# Nanobody designs against an actinomycete response regulator

The target was a response regulator transcription factor from Actinomycetes, possibly a single domain of it.

Target sequence: PGAALTARELEVLALVAEGRTNDEIAHELFLSRATVKTHLVHVYDKLGAPSRTAAVAEARRRGLLRG

Starting nanobody (VHH), numbered sequentially along the chain: QVQLQESGGGLVQAGGSLTLSCAVSGLTVSRYAVGWFRQAPGKEREFVAAILGILGLTYYTDSVKGRFTISRDNAKNTVFLQMNSLKPEDTAVYYCAANRVDVNADFRPSKNYDYWGQGTQVTVSS

Backbone model:
Amino acid sequence: PGAALTARELEVLALVAEGRTNDEIAHELFLSRATVKTHLVHVYDKLGAPSRTAAVAEARRRGLLRG
Amino acid sequence: QVQLQESGGGLVQAGGSLTLSCAVSGLTVSRYAVGWFRQAPGKEREFVAAILGILGLTYYTDSVKGRFTISRDNAKNTVFLQMNSLKPEDTAVYYCAANRVDVNADFRPSKNYDYWGQGTQVTVSS
């Protein structure tokens, strides 16, 4: 909680906010599904969010995403 | 070996425009965080703008929002900083820098960047 997101974590989160599945994110970013899940765990921890929806909401509150 | 080469700096009147370029070899810009930083005499190097990863997410420091635009051409492996409505306080040496997108660190602090160009001087006269 409180640590800054990495550039890769921001990319993963941006695609989550667009409604993409983990498989779609993996394909878009040339990552494995497992790597995407690992990034999401770190994103949730850094944002203090218990879910995808909460993570997106918190990121927008912090000005990390447009929209 | 990674090389970043800035160009496009110079002397311009306040209100004018310049485009800076950062030509990169030895890495693929779309797999990196590529940022512009600037340093005025007697001041610390400060974050200006960055373009991140495959998606090309862009971020700007507040003082340049609406005036500067970062972009890139992946085919040329080159990152650009379009600077409009220039002010004397924009006078600085501008550096481009690159860092891996998967490094566990924020992209805004200059200390987190591994690769740096030599800098290009931008001077804005009143």

All structures and changes in binding described here came from computational prediction, and none was observed in an experiment.

## Design 1: V103Y

V103Y, in the nanobody's CDR3, was predicted to be severely damaging. The valine had only grazed target T6, and with tyrosine in its place the calculation could not settle on a complex. Tyrosine adds a rigid ring to a compact side chain, which may have crowded the target or upset the loop. The original contact was too faint to explain so large an effect.

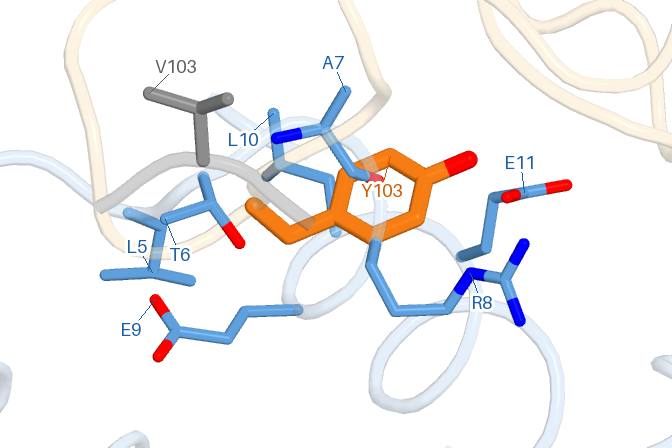
V103Y laid onto the parent's pose beside target residues L5 to E11, with the old side chain in gray, the new one in orange and the target's residues in blue. These views use one predicted model apiece and draw its polar contacts as dashes; the description keeps to bonds found in a majority of the models.

## Design 2: R31Y and V101D

Together, R31Y in CDR1 and V101D in CDR3 gave a far poorer predicted binder, with no reliable placement on the target. Binder R31 had made no persistent contact, whereas V101 had rested against target A7 and R8 and formed a main-chain hydrogen bond with R8. An aspartate near an arginine can look attractive, but it also puts a charge where a nonpolar group was packed. That made V101D the likelier culprit, although the two changes were not separated.

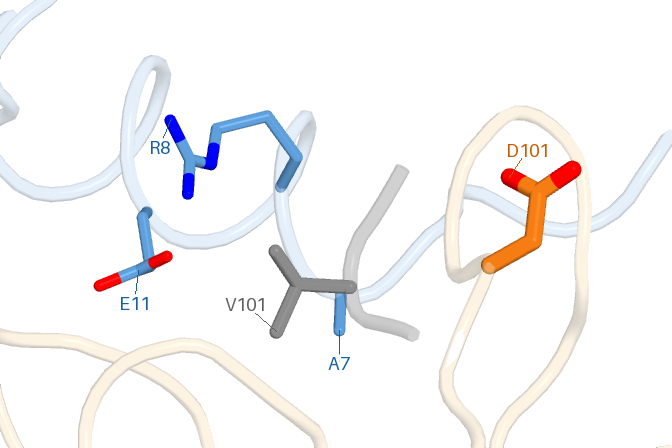
V101D laid onto the parent's pose, with target A7, R8 and E11.

## Design 3: N104F

The calculation disfavored N104F. In the parent sequence, this CDR3 asparagine lay against target T6 and hydrogen-bonded to K46. Phenylalanine kept neither interaction and leaned on target H42 instead. Its ring cannot accept a conventional hydrogen bond from lysine, and the new packing apparently did not repay what was lost.

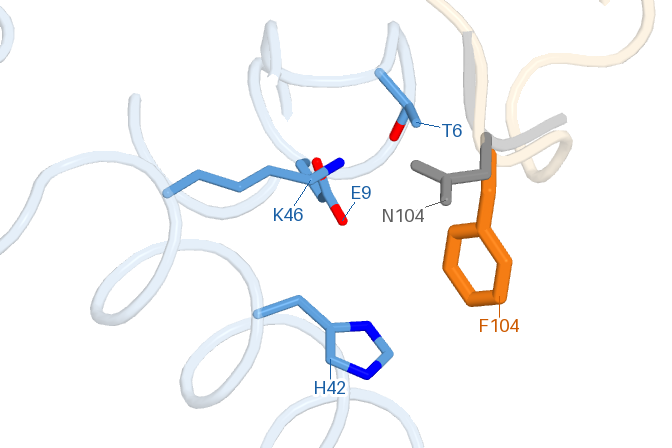
N104F with target T6, E9, H42 and K46.

## Design 4: L55Q

L55Q, in CDR2, was strongly disfavored by the calculation. The leucine had nestled among target E11, L15, E28 and L29, with its backbone hydrogen-bonded to E11. The glutamine variant yielded no dependable complex. Two leucines and the aliphatic stems of two glutamates offer a largely greasy surface, so a polar amide there would probably give up its water without finding adequate replacement partners.

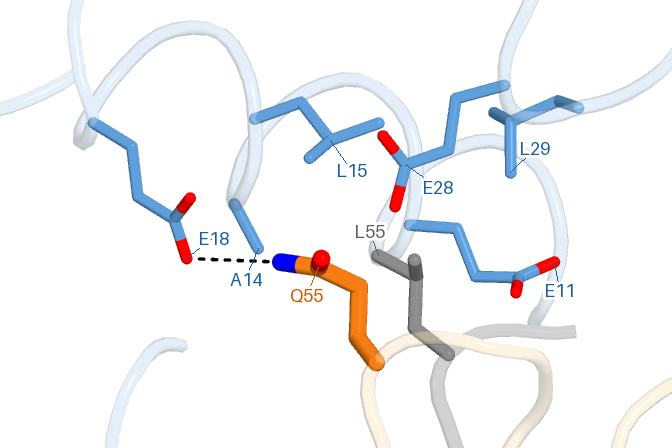
L55Q with target E11, A14, L15, E18, E28 and L29.

## Design 5: L57F and V101Y

Combining L57F in CDR2 with V101Y in CDR3 produced a much poorer predicted binder, whose position on the target was uncertain. Binder L57 had covered target L10, E11 and A14, while V101 had sat against A7 and R8 on the same helix. Both changes put aromatic rings where smaller aliphatic groups had met that helix. Crowding was plausible at either site, but this design could not apportion the blame.

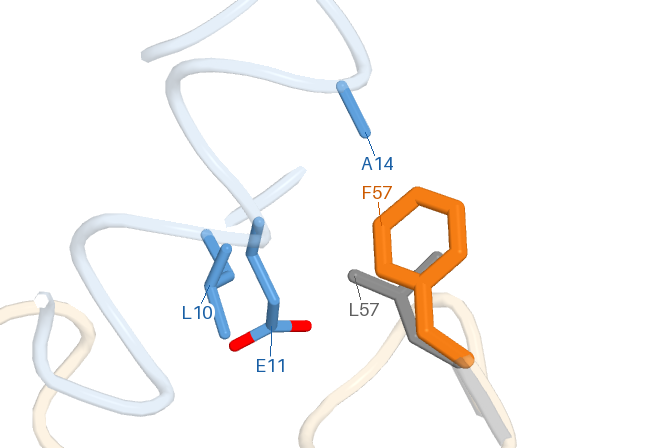
L57F laid onto the parent's pose, with target L10, E11 and A14.

## Design 6: L57Y

On its own, L57Y was predicted to be highly damaging. No trustworthy complex emerged to replace the one in which leucine lay over target L10, E11 and A14. A small residue such as A14 leaves a shallow hollow on a helix, which a branched aliphatic side chain can fill neatly. A longer, flat ring probably fitted it badly, an interpretation also consistent with the design containing L57F.

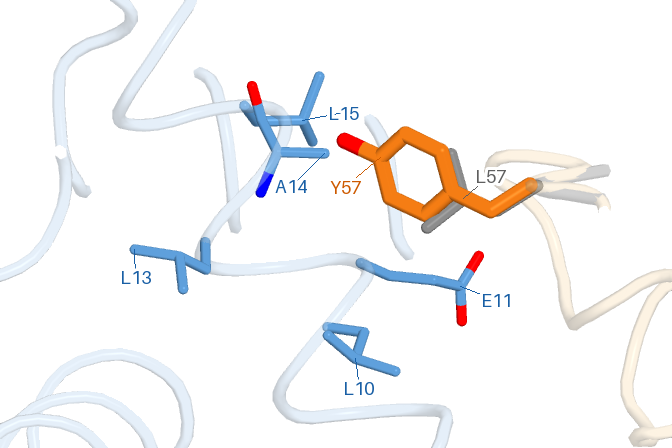
L57Y laid onto the parent's pose, with target L10, E11, L13, A14 and L15.

## Design 7: V101L and N104D

The calculation weighed heavily against the CDR3 pair V101L and N104D, and found no convincing binding arrangement. Leucine kept the nonpolar character of V101 beside target A7 and R8, but it is longer and branches farther from the backbone. Aspartate kept the shape of N104 while adding a charge near target K46. Both looked conservative, and either or both could have been responsible.

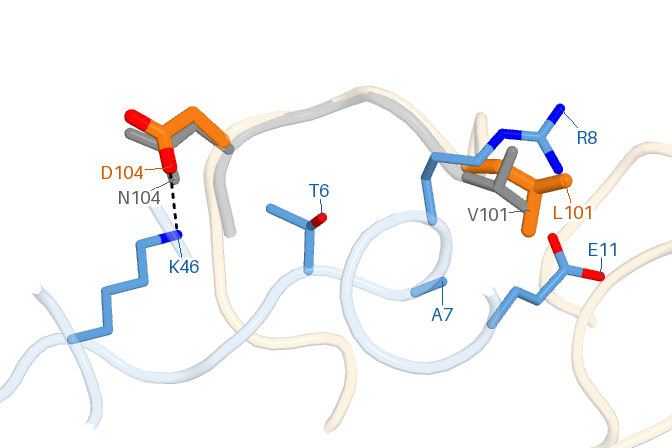
V101L and N104D with target T6, A7, R8, E11 and K46.

## Design 8: V101G

V101G was a poorer predicted binder than the parent sequence. Glycine only brushed target T6, A7 and R8, and both the valine's packing and its main-chain hydrogen bond to R8 were gone. Glycine has the backbone atoms needed for that bond, so the valine side chain may have helped hold the loop in register as well as filling space.

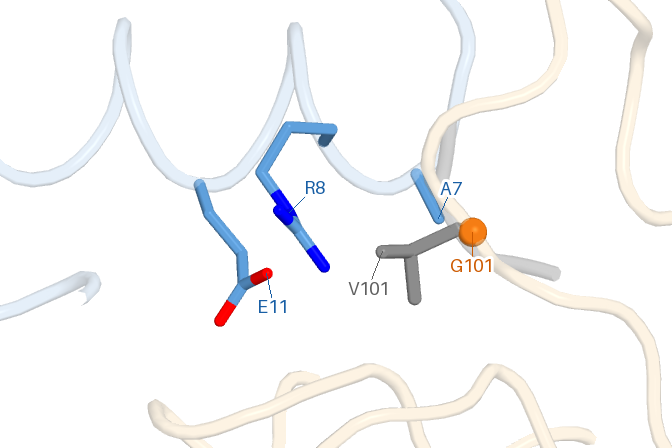
V101G with target A7, R8 and E11.

## Design 9: V29I and P109I

V29I in CDR1, together with P109I in CDR3, was predicted to be advantageous. Neither position made a lasting contact with the target before or after, so the contacts did not account for the gain. Isoleucine adds a little bulk at position 29 and removes proline's backbone constraint at 109, and either might have helped the loops settle. Their contributions were not separated, and both were carried forward in the new parent sequence.

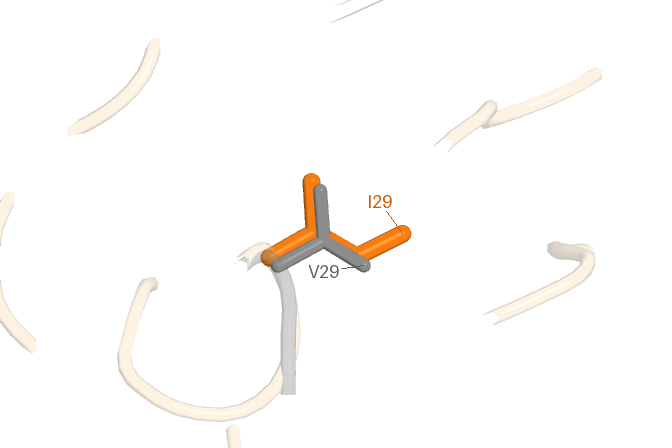
V29I, with no target residue near enough to be drawn.

## Design 10: D102W

A much poorer predicted binder resulted from D102W. This CDR3 aspartate had been in glancing contact with target R8, and tryptophan merely skimmed T6 and R8, gaining no real packing for its size. Removing a negative charge near the arginine, or disturbing the loop next to binder V101, may have mattered. Such slight contacts left the cause open.

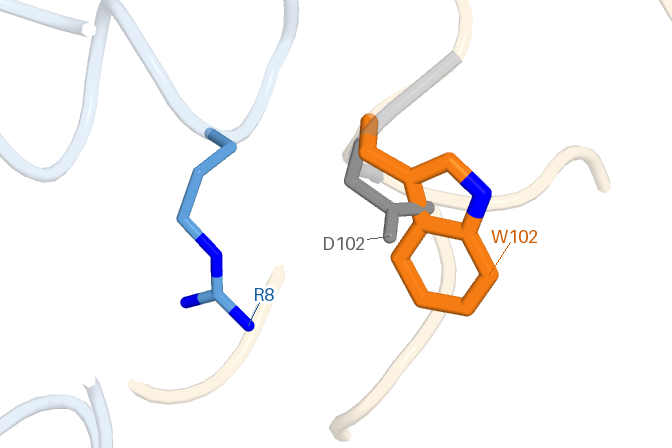
D102W with target R8.

## Design 11: N99V

The calculation favored N99V. Neither asparagine nor valine at this CDR3 position engaged the target consistently, so any benefit was presumably indirect. Valine is β-branched and prefers an extended backbone, which might have steadied the stretch leading to binder V101. The change joined V29I and P109I in the parent sequence.

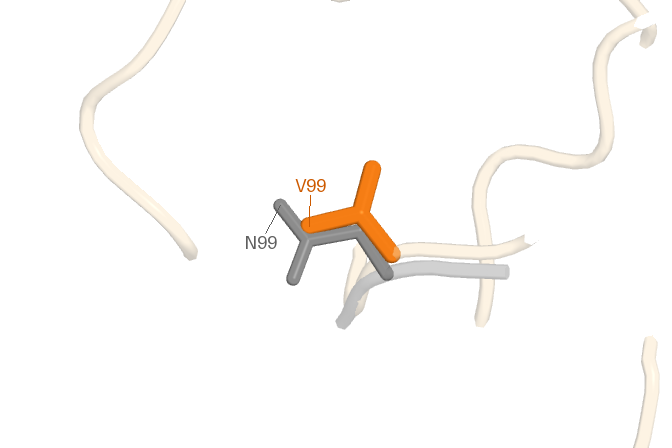
N99V, with no target residue near enough to be drawn.

## Design 12: Y32H and N104D

Y32H in CDR1 with N104D in CDR3 was predicted to be damaging. Binder position 32 had no regular contact with the target as either residue. Aspartate at 104 kept the packing against target T6 and turned the hydrogen bond with K46 into a salt bridge. An exposed salt bridge often gains little once the cost of shedding water is paid, but Y32H could equally have altered the support for the loops. N104D was never tried alone, so its own effect remained unknown.

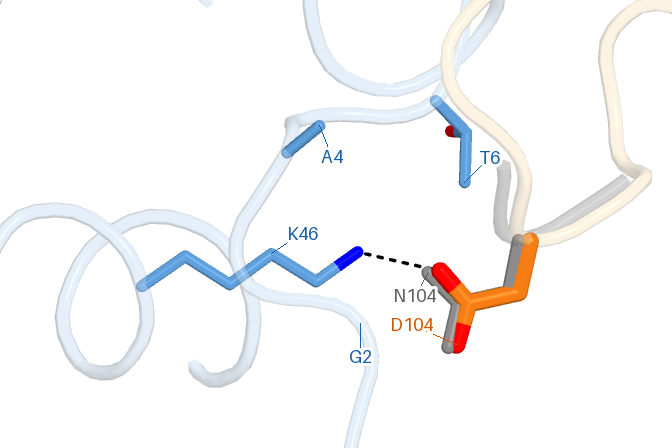
N104D with target G2, A4, T6 and K46.

## Design 13: L52W

L52W, in CDR2, was heavily disfavored by the calculation. Leucine had rested on target A7, while tryptophan spread across A7, L10 and E11 and hydrogen-bonded to the A7 backbone. Locally that looked richer, but binder Y59 lost its packing against target L10 and L64, along with its hydrogen bond to the L64 backbone. The indole seemed to have made room for itself at the expense of a more valuable neighbor.

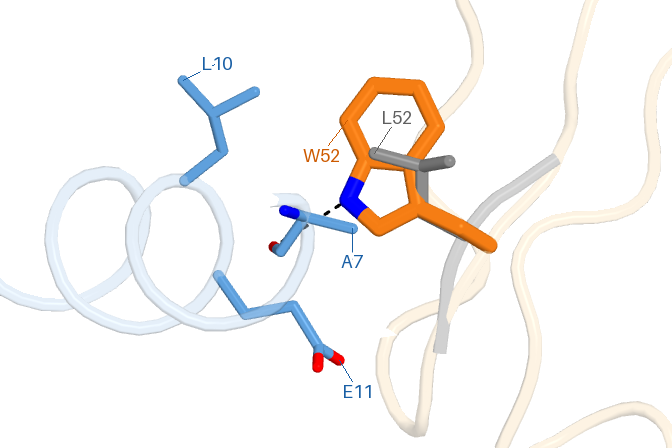
L52W with target A7, L10 and E11.

## Design 14: L52T and G53D

The adjacent CDR2 changes L52T and G53D made a far poorer predicted binder. Threonine retained the contact with target A7 and added packing and a hydrogen bond with E11. Aspartate, replacing a glycine that had scarcely reached E11, formed a salt bridge with target R8 and a backbone hydrogen bond to E11, but also brought its negative charge close to that glutamate. Repulsion, loss of glycine's backbone freedom or loss of leucine's nonpolar bulk could each have outweighed the new bonds.

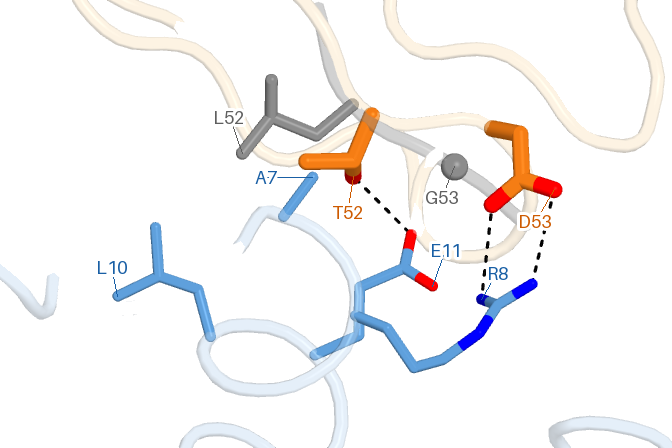
L52T and G53D with target A7, R8, L10 and E11.

## Design 15: V101I

V101I was predicted to be very damaging, despite adding just one carbon. In the parent sequence at this stage, V101 lay against target A7 and R8 and made main-chain hydrogen bonds to both. Isoleucine kept the packing and the bond to R8 but lost the one to A7. The extra bulk may have nudged the loop away from the helix, although the visible difference was modest for so large a penalty.

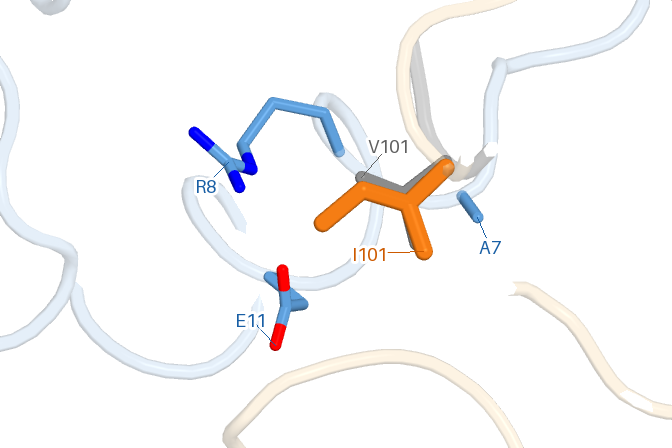
V101I with target A7, R8 and E11.

## Design 16: V101Y

Tried alone, V101Y was also a much poorer predicted binder. Tyrosine preserved the packing against target A7 and R8 and the main-chain bond to R8, reached E11, and added hydrogen bonds to R8 and E11. Like isoleucine, however, it lost the main-chain bond to A7. Taken with the other substitutions here, this suggested that valine's particular size and shape positioned the backbone in a way that extra side-chain contacts could not replace.

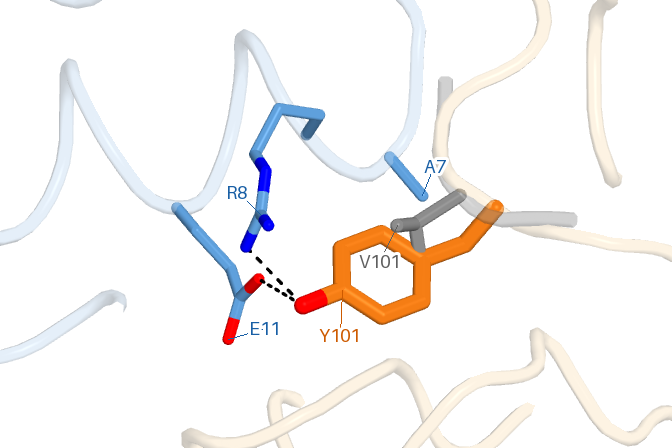
V101Y with target A7, R8 and E11.

## Design 17: V103Y and F107I

The calculation strongly disfavored V103Y combined with F107I in CDR3. Tyrosine at 103, like valine, only grazed target T6. Phenylalanine at 107 had lain against target L10, whereas isoleucine met A7 instead. Elsewhere, binder Y59 lost its packing against L64, and V101 lost both its packing against R8 and its main-chain bond to A7, suggesting a wider shift of the interface. Because V103Y had already fared badly alone in an earlier parent sequence, the penalty could not be assigned to F107I.

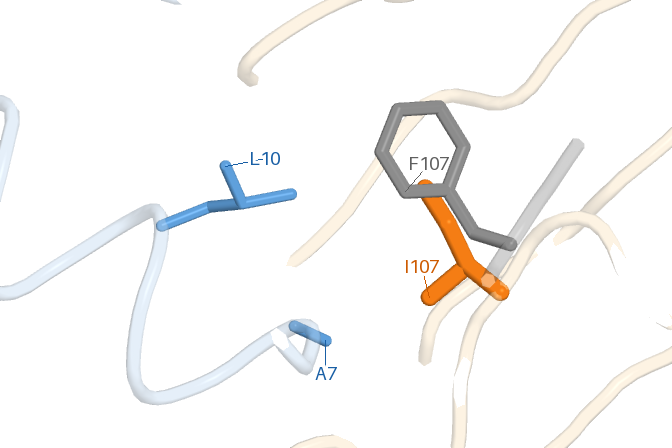
F107I with target A7 and L10.

## The resulting sequence and what the target wants

The best design overall was design 11, carrying V29I, N99V and P109I. It was a far better predicted binder than the starting nanobody, and its interface was modelled with confidence.

Final sequence: QVQLQESGGGLVQAGGSLTLSCAVSGLTISRYAVGWFRQAPGKEREFVAAILGILGLTYYTDSVKGRFTISRDNAKNTVFLQMNSLKPEDTAVYYCAAVRVDVNADFRISKNYDYWGQGTQVTVSS

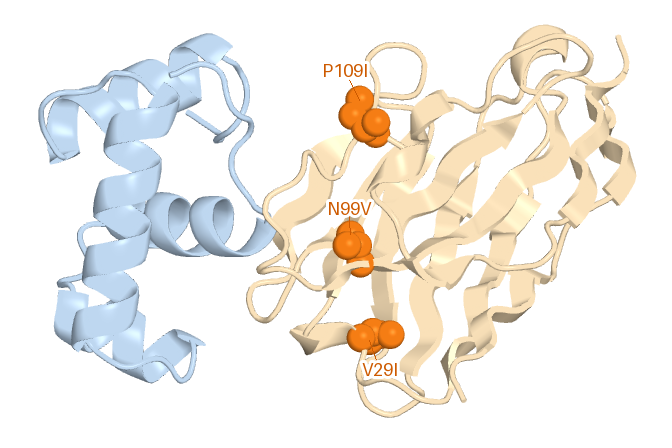
The whole final complex, with the target in pale blue, the binder in pale orange and the side chains that differ from the start as orange spheres.

The predictions favored a binder that covered the target helix running through A7, R8, L10, E11 and A14 with closely fitted, mostly nonpolar side chains. In CDR2, that meant leucine at 52 against A7, leucine at 55 beside L15 and L29, and leucine at 57 over A14. The backbones of binder I54 and L55 hydrogen-bonded to target E11, while I54 also covered L29 and F30. Binder Y59 met L10 and L64 and bonded to the L64 backbone. I54 and Y59 were never changed, so their importance was inferred from their contacts.

In CDR3, the predictions favored valine at 101, with its main chain bonded to target A7 and R8, and no smaller or larger replacement tried matched it. A small polar side chain at 104 suited T6 and K46, with asparagine the best-supported choice. Binder F107 against L10 and D106 against A4 completed the surface, though neither was changed in isolation.

The calculations argued against aromatic rings at binder positions 52, 57 and 101 through 104, against a polar amide at 55 and, less certainly, against an acid near target E11. New hydrogen bonds or salt bridges did not ensure better predicted binding. What the predictions favored was keeping the contact residues intact and adjusting loop positions off the interface, here with isoleucine at 29 and 109 together and valine at 99.